The target was an AlpA family transcriptional regulator from Achromobacter.

Target sequence: MLEPDMPPSYPPRLIAIEDVRRILGLKNSAIHAKVASGELPAPIKFGESRRAAARWIESEIACYVMAKAAARRVFNAAPSDETA

Starting binder sequence: SLSPEERVDKLFENIVIKGFDFVYSNLPEKEAKEFGDRVSNNVGKDPSLSLLEKKKEYSEDMAKLLLEVLGESEEVRKIVKEFKEIVKEIEKLQ

The predicted pose of the binder on its target:
């Protein structure tokens, strides 16, 4: 067996839409639209109720930001003036 | 240039933004967040659906929830009409 004595992984930090808004600099409506389109990861629901709170995994939001930053660098790092 | 699906995606995002701007402007913050929680319950439930099918179902659900939660007013009917129009645009692409 692999991990009989290992504790469960710590749950990732979960954040509310207010924290997502602060991290991304977007309004709540823009966040909902990006989730609906699949651009942002869907939140986790705490419970089976239709009204259960929705929370985002902070690291997934951070990864989204880092992916956007990386795409910006690739676009900018290959200007037309590069020579072989 | 944008593909037909990318153009629909931008139109869809704009309509969702308008709908949630209305929700957050017309409900106390707690109820607006509960509306968002209810919408999140429907997101990503069936991975076999195409992107257009997901947006169509989302738009139909938004139209239903807006009427259920905010009632029938001229402003709600206009926004609901926009969601229904995006459903029709998606159906043209299918």
């Amino acid at each position: 067996m692999l991990e009989p004595d290992m504790p469960p992984s710590y749950p990732p930090r979960l954040i509310a839409i207010e924290d997502v808004r602060r991290i991304l600099g977007l309004k709540n409506s823009a966040i909902h639209a990006k989730v609906a389109s699949g651009e942002l990861p869907a939140p986790i629901k705490f419970g089976e109720s239709r009204r259960a709170a929705a929370r985002w995994i902070e690291s997934e939001i951070a990864c989204y930001v880092m992916a956007k930053a990386a795409a910006r660098r690739v676009f900018n790092a290959a200007p037309s003036d590069e020579t072989a | 240039s944008l593909s037909p699906e990318e153009r629909v995606d931008k139109l869809f995002e704009n309509i969702v933004i308008k709908g949630f701007d209305f929700v957050y402007s017309n409900l106390p913050e707690k109820e607006a967040k509960e509306f968002g929680d209810r919408v999140s319950n429907n997101v990503g439930k069936d991975p076999s659906l195409s992107l257009l099918e997901k947006k169509k179902e989302y738009s139909e659900d938004m139209a239903k929830l807006l009427l259920e939660v905010l009632g029938e007013s001229e402003e709600v009917r206009k926004i609901v009409k926009e969601f229904k129009e995006i459903v029709k645009e998606i159906e043209k692409l299918q």

Every structure and outcome here came from computational prediction, and nothing was measured in an assay.

The first mutant was Phe12→Tyr/Asn41→His. In the binder's first helix, Phe12 had rested on target Ala36, and in its second, Asn41 had lain against target Lys45 and Arg50. What happened to predicted binding was that it fell sharply. The complex could not be placed with confidence, so there were no new contacts to read. Either the added hydroxyl or the bulkier imidazole may have fitted poorly.

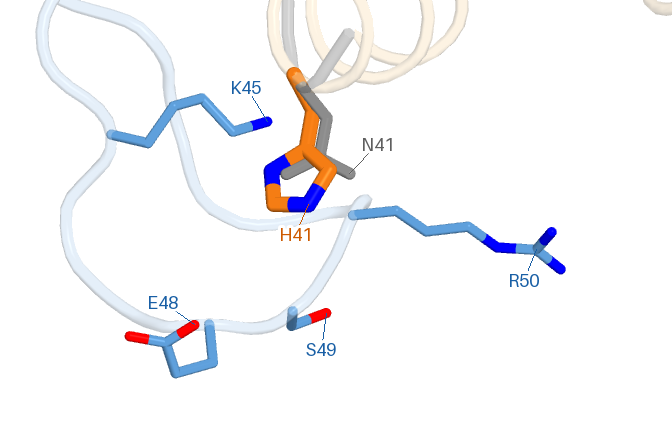
Asn41→His is shown with target Lys45, Glu48, Ser49 and Arg50, with the old side chain gray, the new one orange and target residues blue. Only one of the repeated predictions is pictured each time, with dashes for its possible hydrogen bonds; the discussion ignores those that don't recur across predictions.

Glu29→Arg reversed a charge in the binder's second helix that had sat near the like charge of target Glu18. When it came to this edit, modelled binding got much worse, and no reliable arrangement emerged. Pairing with Glu18 looked plausible, but target Arg21 was also nearby and may have repelled the arginine.

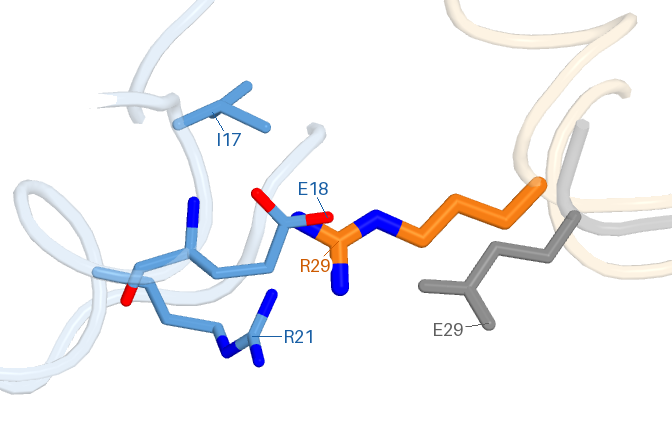
Glu29→Arg is overlaid on the parent's pose beside target Ile17, Glu18 and Arg21.

Glu29→Gln/Lys33→Ala neutralized two binder residues near target Glu18, with which Lys33 had formed a salt bridge. With the parent sequence as the baseline, the pair lowered predicted affinity. Gln29 only grazed target Glu18, Arg21 and Asn28, Ala33 made no lasting contact, and binder Asp37 lost its hydrogen bond to the backbone of target Ala54. Losing the salt bridge may have outweighed any relief of repulsion, though the edits were not separated.

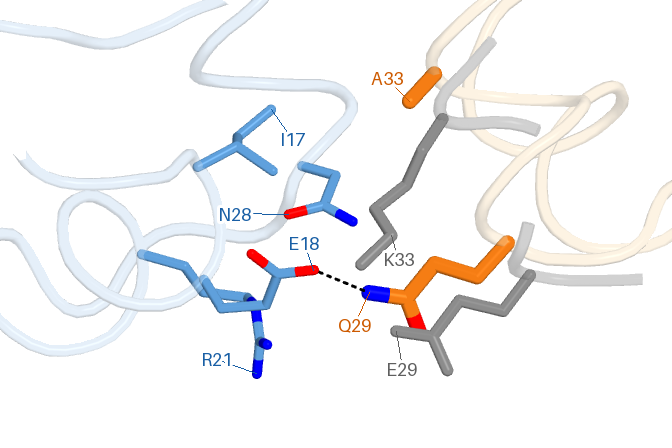
Glu29→Gln/Lys33→Ala is shown with target Ile17, Glu18, Arg21 and Asn28.

Phe20→Tyr added a hydroxyl to a first-helix ring that had lain against target Ser29 and His32. This mutant was flagged as probably far looser than the parent sequence. It gave no dependable model of the complex. The ring may have occupied a snug site with no room or partner for a polar tip.

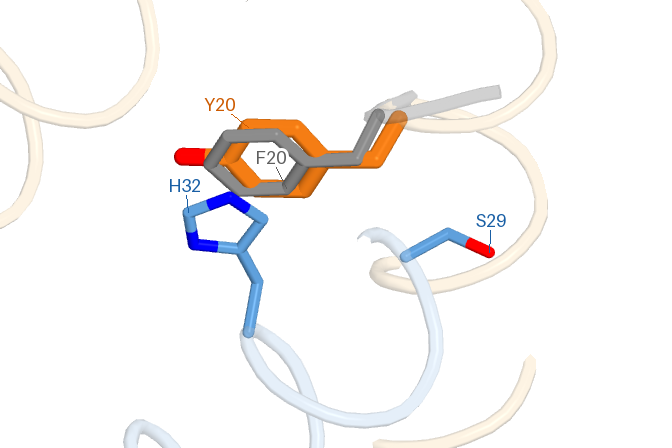
Phe20→Tyr is shown with target Ser29 and His32.

Tyr24→Asn/Arg38→Asp changed the binder's first and second helices together. Tyr24 had touched target Asn28 and hydrogen-bonded to target His32, while Arg38 had leaned on target Arg50 and Arg51 despite their shared charge. Should both edits be made, the prediction ran, recognition would deteriorate severely. The binding position became uncertain. Shortening two long side chains probably removed useful surface, but their separate costs were unknown.

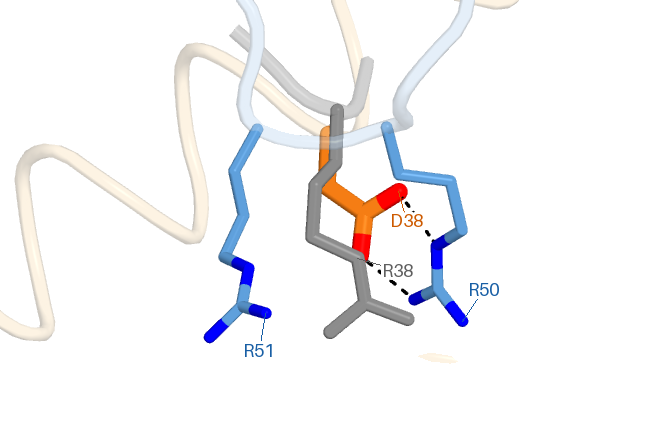
Arg38→Asp is shown with target Arg50 and Arg51.

Val16→Leu enlarged a first-helix residue that had sat against target Ala33. What happened to computed binding was that it dropped steeply, leaving no trustworthy pose. An alanine lets a neighbouring helix approach closely, so the longer leucine may have held the two surfaces apart.

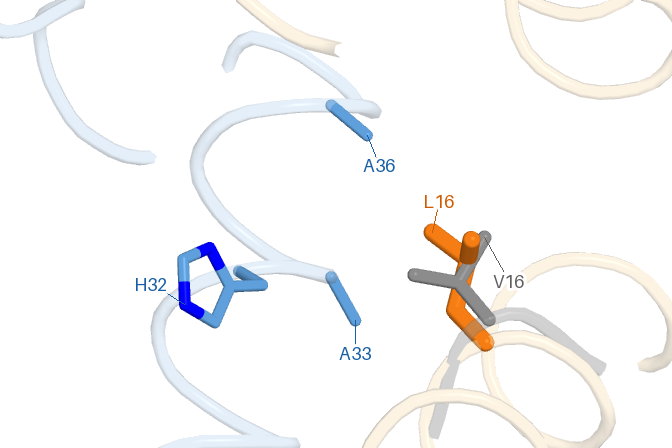
Val16→Leu is overlaid on the parent's pose beside target His32, Ala33 and Ala36.

The next mutant was Ile17→Thr/Asn41→Asp. Binder Ile17, in the first helix, had covered target Ser29 and Ala33, and binder Asn41 had met target Lys45 and Arg50. For this pair, predicted binding got worse. Thr17 kept only the contact with Ser29, while Asp41 formed a salt bridge with Lys45. Binder Asp37 also lost its contact with target Ala53 and its hydrogen bond to target Ala54. The new charge pair apparently could not repay those losses.

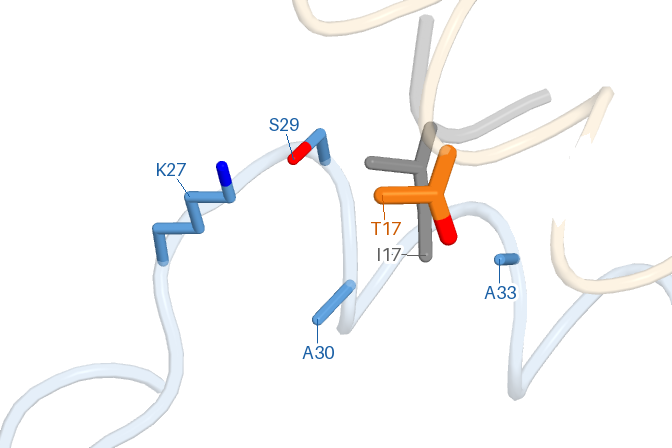
Ile17→Thr is shown with target Lys27, Ser29, Ala30 and Ala33.

Asp37→Leu replaced a second-helix residue that had engaged a target loop, touching Ala52 and Ala53 and making backbone-mediated hydrogen bonds with Lys45 and Ala54. Relative to the parent sequence, the edit reduced modelled affinity. Leu37 rested on target Ala54 alone, and binder Arg38 lost touch with target Arg51. Exposed loop backbone offers hydrogen-bonding groups, which a hydrocarbon side chain presumably left unsatisfied.

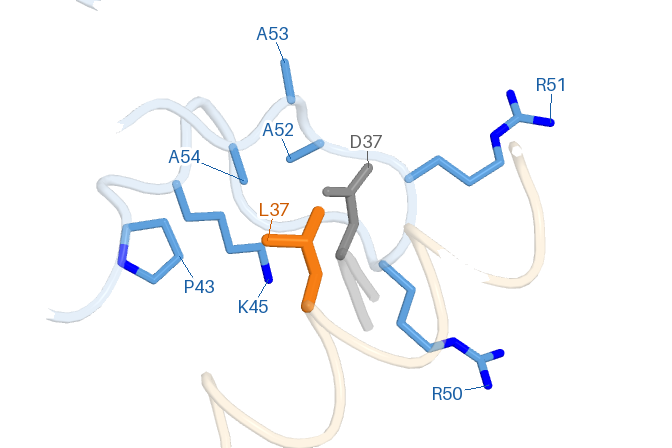
Asp37→Leu is shown with target Pro43, Lys45 and the stretch from Arg50 to Ala54.

In Asp21→Ser/Arg38→Tyr, the binder's first-helix aspartate had hydrogen-bonded to target Ser29, and its arginine had lain beside target Arg50 and Arg51. The prediction flagged this mutant as probably much looser than the parent sequence. No convincing complex formed. Serine might have been too short to replace the carboxylate, but this mutant alone could not assign the loss to either edit.

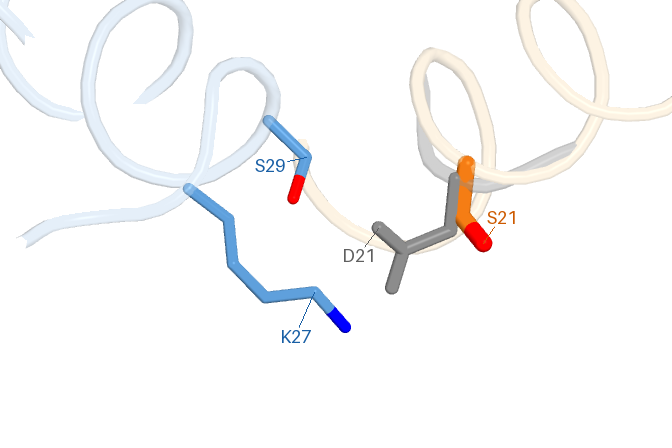
Asp21→Ser is overlaid on the parent's pose beside target Lys27 and Ser29.

Arg38→Glu reversed the binder charge that had pressed against target Arg50 and Arg51. Were this edit made, recognition was expected to continue about unaltered. Glu38 lay against Arg50 and formed a salt bridge with it, so the contacts did not explain the lack of gain. Exposed charge pairs often earn little in competition with water. The edit was not kept.

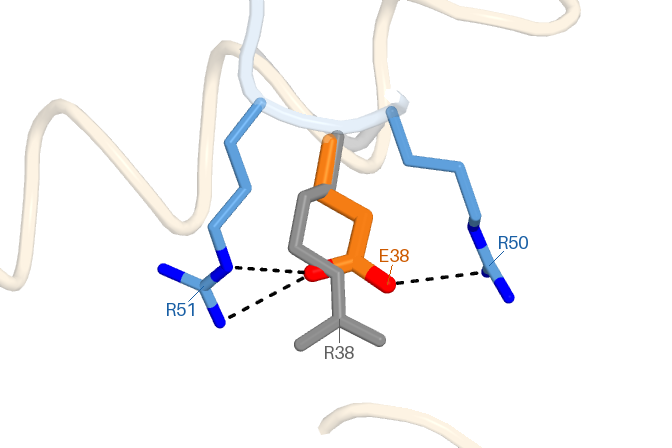
Arg38→Glu is shown with target Arg50 and Arg51.

Asp21→Glu lengthened by one methylene the binder side chain that had hydrogen-bonded to target Ser29. What happened to predicted binding was that it went down a long way, with no settled placement on the target. Since the charge was unchanged, the position seemed to depend on exactly where the carboxylate sat.

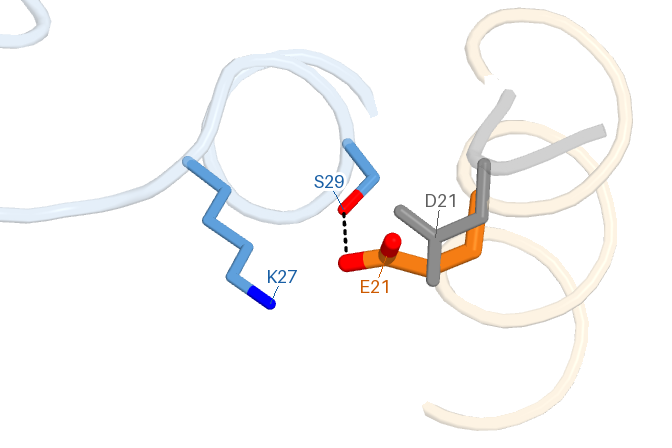
Asp21→Glu is shown with target Lys27 and Ser29.

Arg38→Tyr, on its own, put a neutral ring where the binder's arginine had met target Arg50 and Arg51. When it came to this mutant, modelled binding got better, and it became the parent sequence. Tyr38 lay against Arg50. Binder Ser40 now touched target Pro43, and binder Asn41 hydrogen-bonded to the backbone of target Ala52. Binder Asp37 gave up its hydrogen bonds but packed against target Ala54. The ring probably offered the target arginine a broad surface free of repulsion. The result also pointed to Asp21→Ser as the liability in the earlier double mutant.

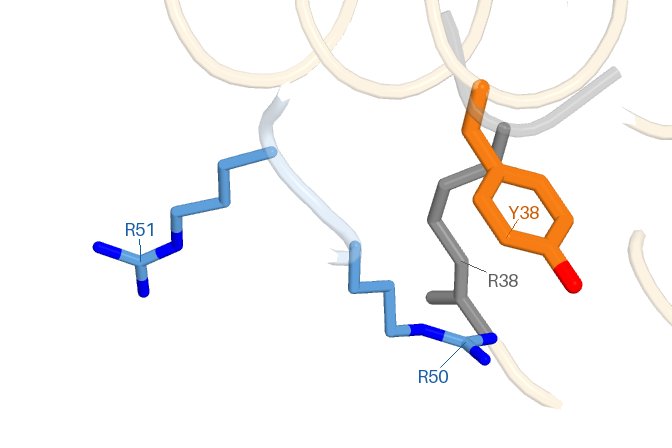
Arg38→Tyr is shown with target Arg50 and Arg51.

Phe20→Ser/Leu65→Met removed the binder ring that had covered target Ser29 and His32 and changed a third-helix leucine that had only brushed target Arg50. With the new parent sequence as the baseline, the pair greatly lowered predicted affinity. The pose was too uncertain to interpret. Loss of the ring seemed the likelier cause, given how marginal the leucine's contact had been, but neither edit was tested alone.

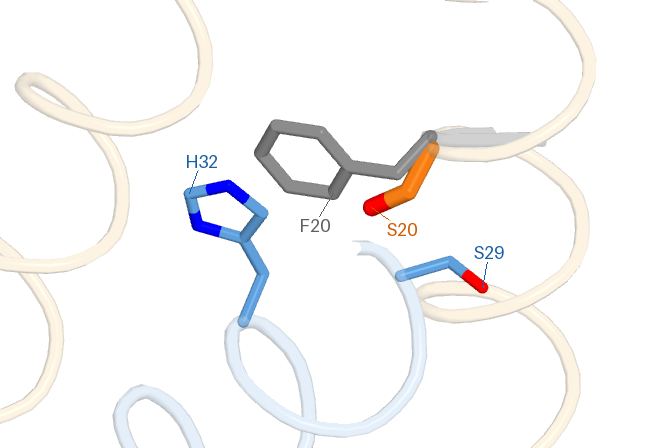
Phe20→Ser is overlaid on the parent's pose beside target Ser29 and His32.

Glu13→Asp shortened a first-helix residue that, in this parent, had touched and hydrogen-bonded to target Ser37 while sitting near target Glu39. It was flagged as probably looser in the model. Asp13 scarcely reached target Ala33 and Ser37, and binder Tyr24 lost a hydrogen bond to target Asn28. The shorter acid likely lacked the reach to hold Ser37.

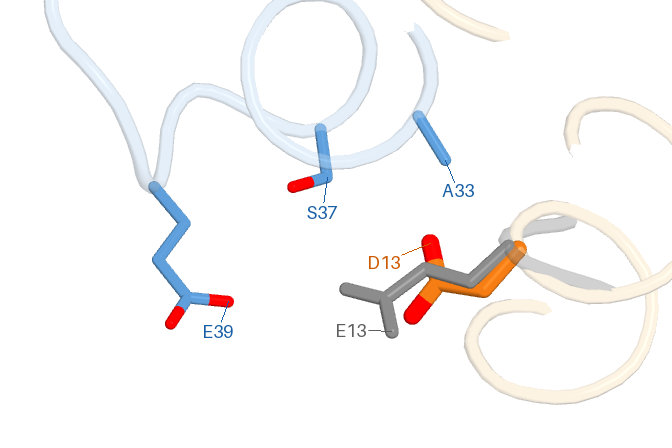
Glu13→Asp is shown with target Ala33, Ser37 and Glu39.

Phe12→Leu/Asn41→Asp followed. Binder Phe12 had rested on target Ala36, and binder Asn41 had touched target Lys45 and Ala54 while hydrogen-bonding to the backbone of target Ala52. Should these edits be made, recognition was predicted to deteriorate greatly. Leu12 still met Ala36, but Asp41 only skimmed target Lys45 and Ser49. Although the first helix gained some contacts, hydrogen bonds from binder Tyr24 to target His32 and from binder Asn42 to target Lys45 disappeared. Aspartate cannot donate a hydrogen bond as the amide can, which may have mattered alongside the loss of the ring.

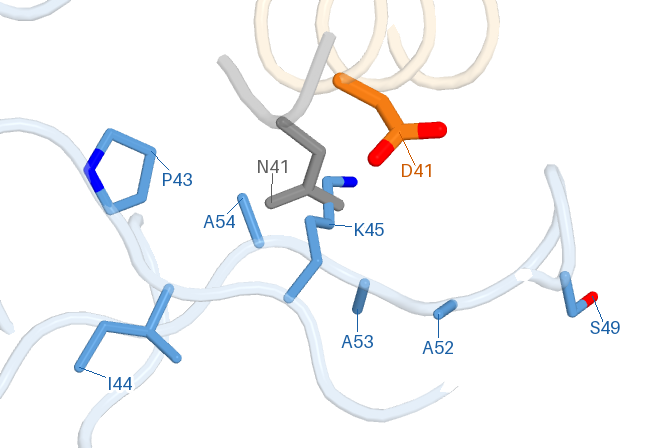
Asn41→Asp is shown with target loop residues including Lys45, Ser49, Ala52 and Ala54.

In Ser40→Leu/Val87→Ala, the binder's second-helix serine had hydrogen-bonded to target His32 and touched target Pro43, while its fourth-helix valine had made no regular contact. What happened to predicted binding was that it went up, and both edits joined Tyr38 in the parent sequence. Leu40 nestled among target His32, Val35, Pro43, Ala54 and Trp56, whereas Ala87 stayed out of the interface. Binder Val16 gained contact with target His32, though binder Tyr24 lost its hydrogen bonds to target Asn28 and His32. Filling a largely hydrophobic pocket was a plausible explanation, but no mutant isolated either edit.

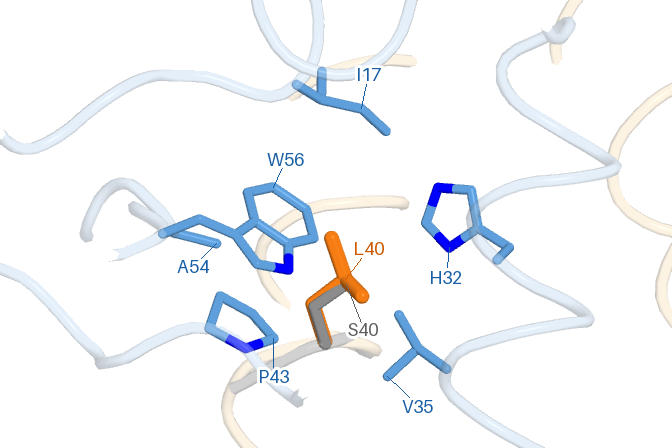
Ser40→Leu is shown with target Ile17, His32, Val35, Pro43, Ala54 and Trp56.

Asp21→Glu was tried on this parent, where binder Asp21 had both a salt bridge with target Lys27 and a hydrogen bond to target Ser29. In this background, computed binding got much worse, and again no credible pose was found. The extra methylene probably carried the carboxylate out of position for its partners.

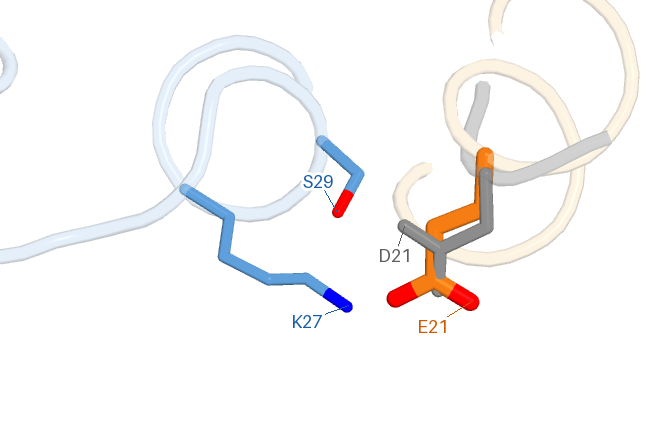
Asp21→Glu is overlaid on the parent's pose beside target Lys27 and Ser29.

Glu13→Gln removed the charge but kept the length of a binder residue that had touched target Ser37 near target Glu39. Against the parent sequence, it left predicted affinity at about baseline and was not carried forward. Gln13 touched target Ala33 and Ser37 and hydrogen-bonded to the latter. Binder Ile17 gained contact with target Ala30, while binder Asp37 lost target Ala54. Taken with the aspartate mutant, this suggested that reach mattered more here than charge.

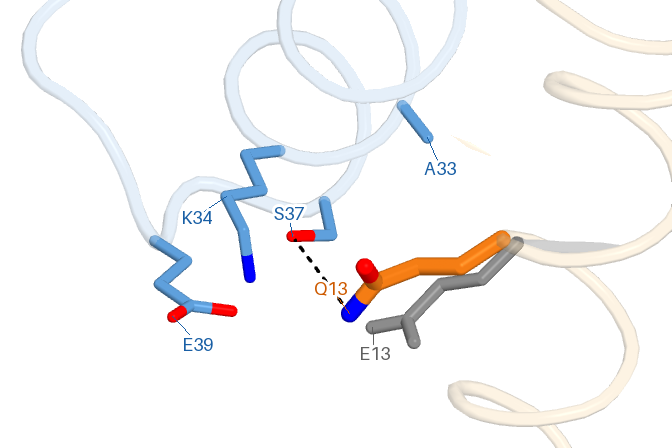
Glu13→Gln is shown with target Ala33, Lys34, Ser37 and Glu39.

Phe20→Asn put a small amide in place of the binder ring that had lain over target Ser29 and His32. The model flagged it as probably far looser than the parent sequence and could not dock it reliably. Together with the tyrosine and serine mutants, this implied a need for a sizeable, fully nonpolar side chain.

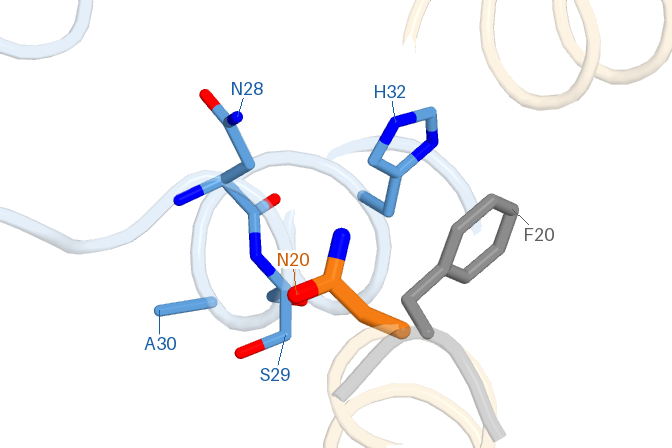
Phe20→Asn is overlaid on the parent's pose beside target Asn28, Ser29, Ala30 and His32.

The best design overall carried Arg38→Tyr/Ser40→Leu/Val87→Ala. Its interface was modelled with confidence, and its predicted binding was far better than that of the starting design.

Final binder sequence: SLSPEERVDKLFENIVIKGFDFVYSNLPEKEAKEFGDYVLNNVGKDPSLSLLEKKKEYSEDMAKLLLEVLGESEEVRKIVKEFKEIAKEIEKLQ

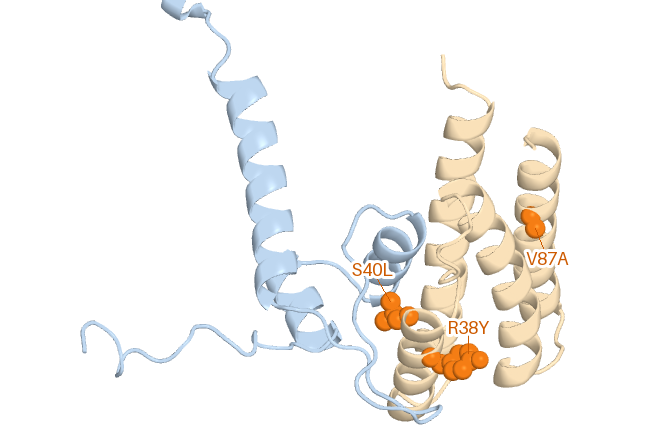
The whole final complex is shown with the target pale blue, the binder pale orange and the side chains that differ from the start as orange spheres.

The predictions favored a binder whose first helix fitted closely along the target helix from Asn28 to Ser37. That fit called for a nonpolar ring at binder position 20, a compact valine at 16, and the short carboxylate of Asp21 facing target Lys27 and Ser29. Binder position 13 accepted glutamate or glutamine, both long enough to reach target Ser37. Binder Phe12, Ile17 and Tyr24 also appeared worth keeping, although each was changed only alongside another edit.

On the binder's second helix, the predictions favored tyrosine at 38 against target Arg50 and, on the evidence of a paired edit, leucine at 40 in the pocket lined by target His32, Val35, Pro43, Ala54 and Trp56. Beside the target loop, they preferred binder Asp37 to leucine and, less certainly, Asn41 to aspartate or histidine. The changes to avoid were resizing the closely fitted first-helix residues, adding polarity at binder position 20, placing arginine at 29, and neutralizing binder Glu29 and Lys33 together. Neither mutant that introduced an acid and formed a new salt bridge with the target's basic loop improved predicted binding, so matching the shape of that surface appeared more useful than matching its charge.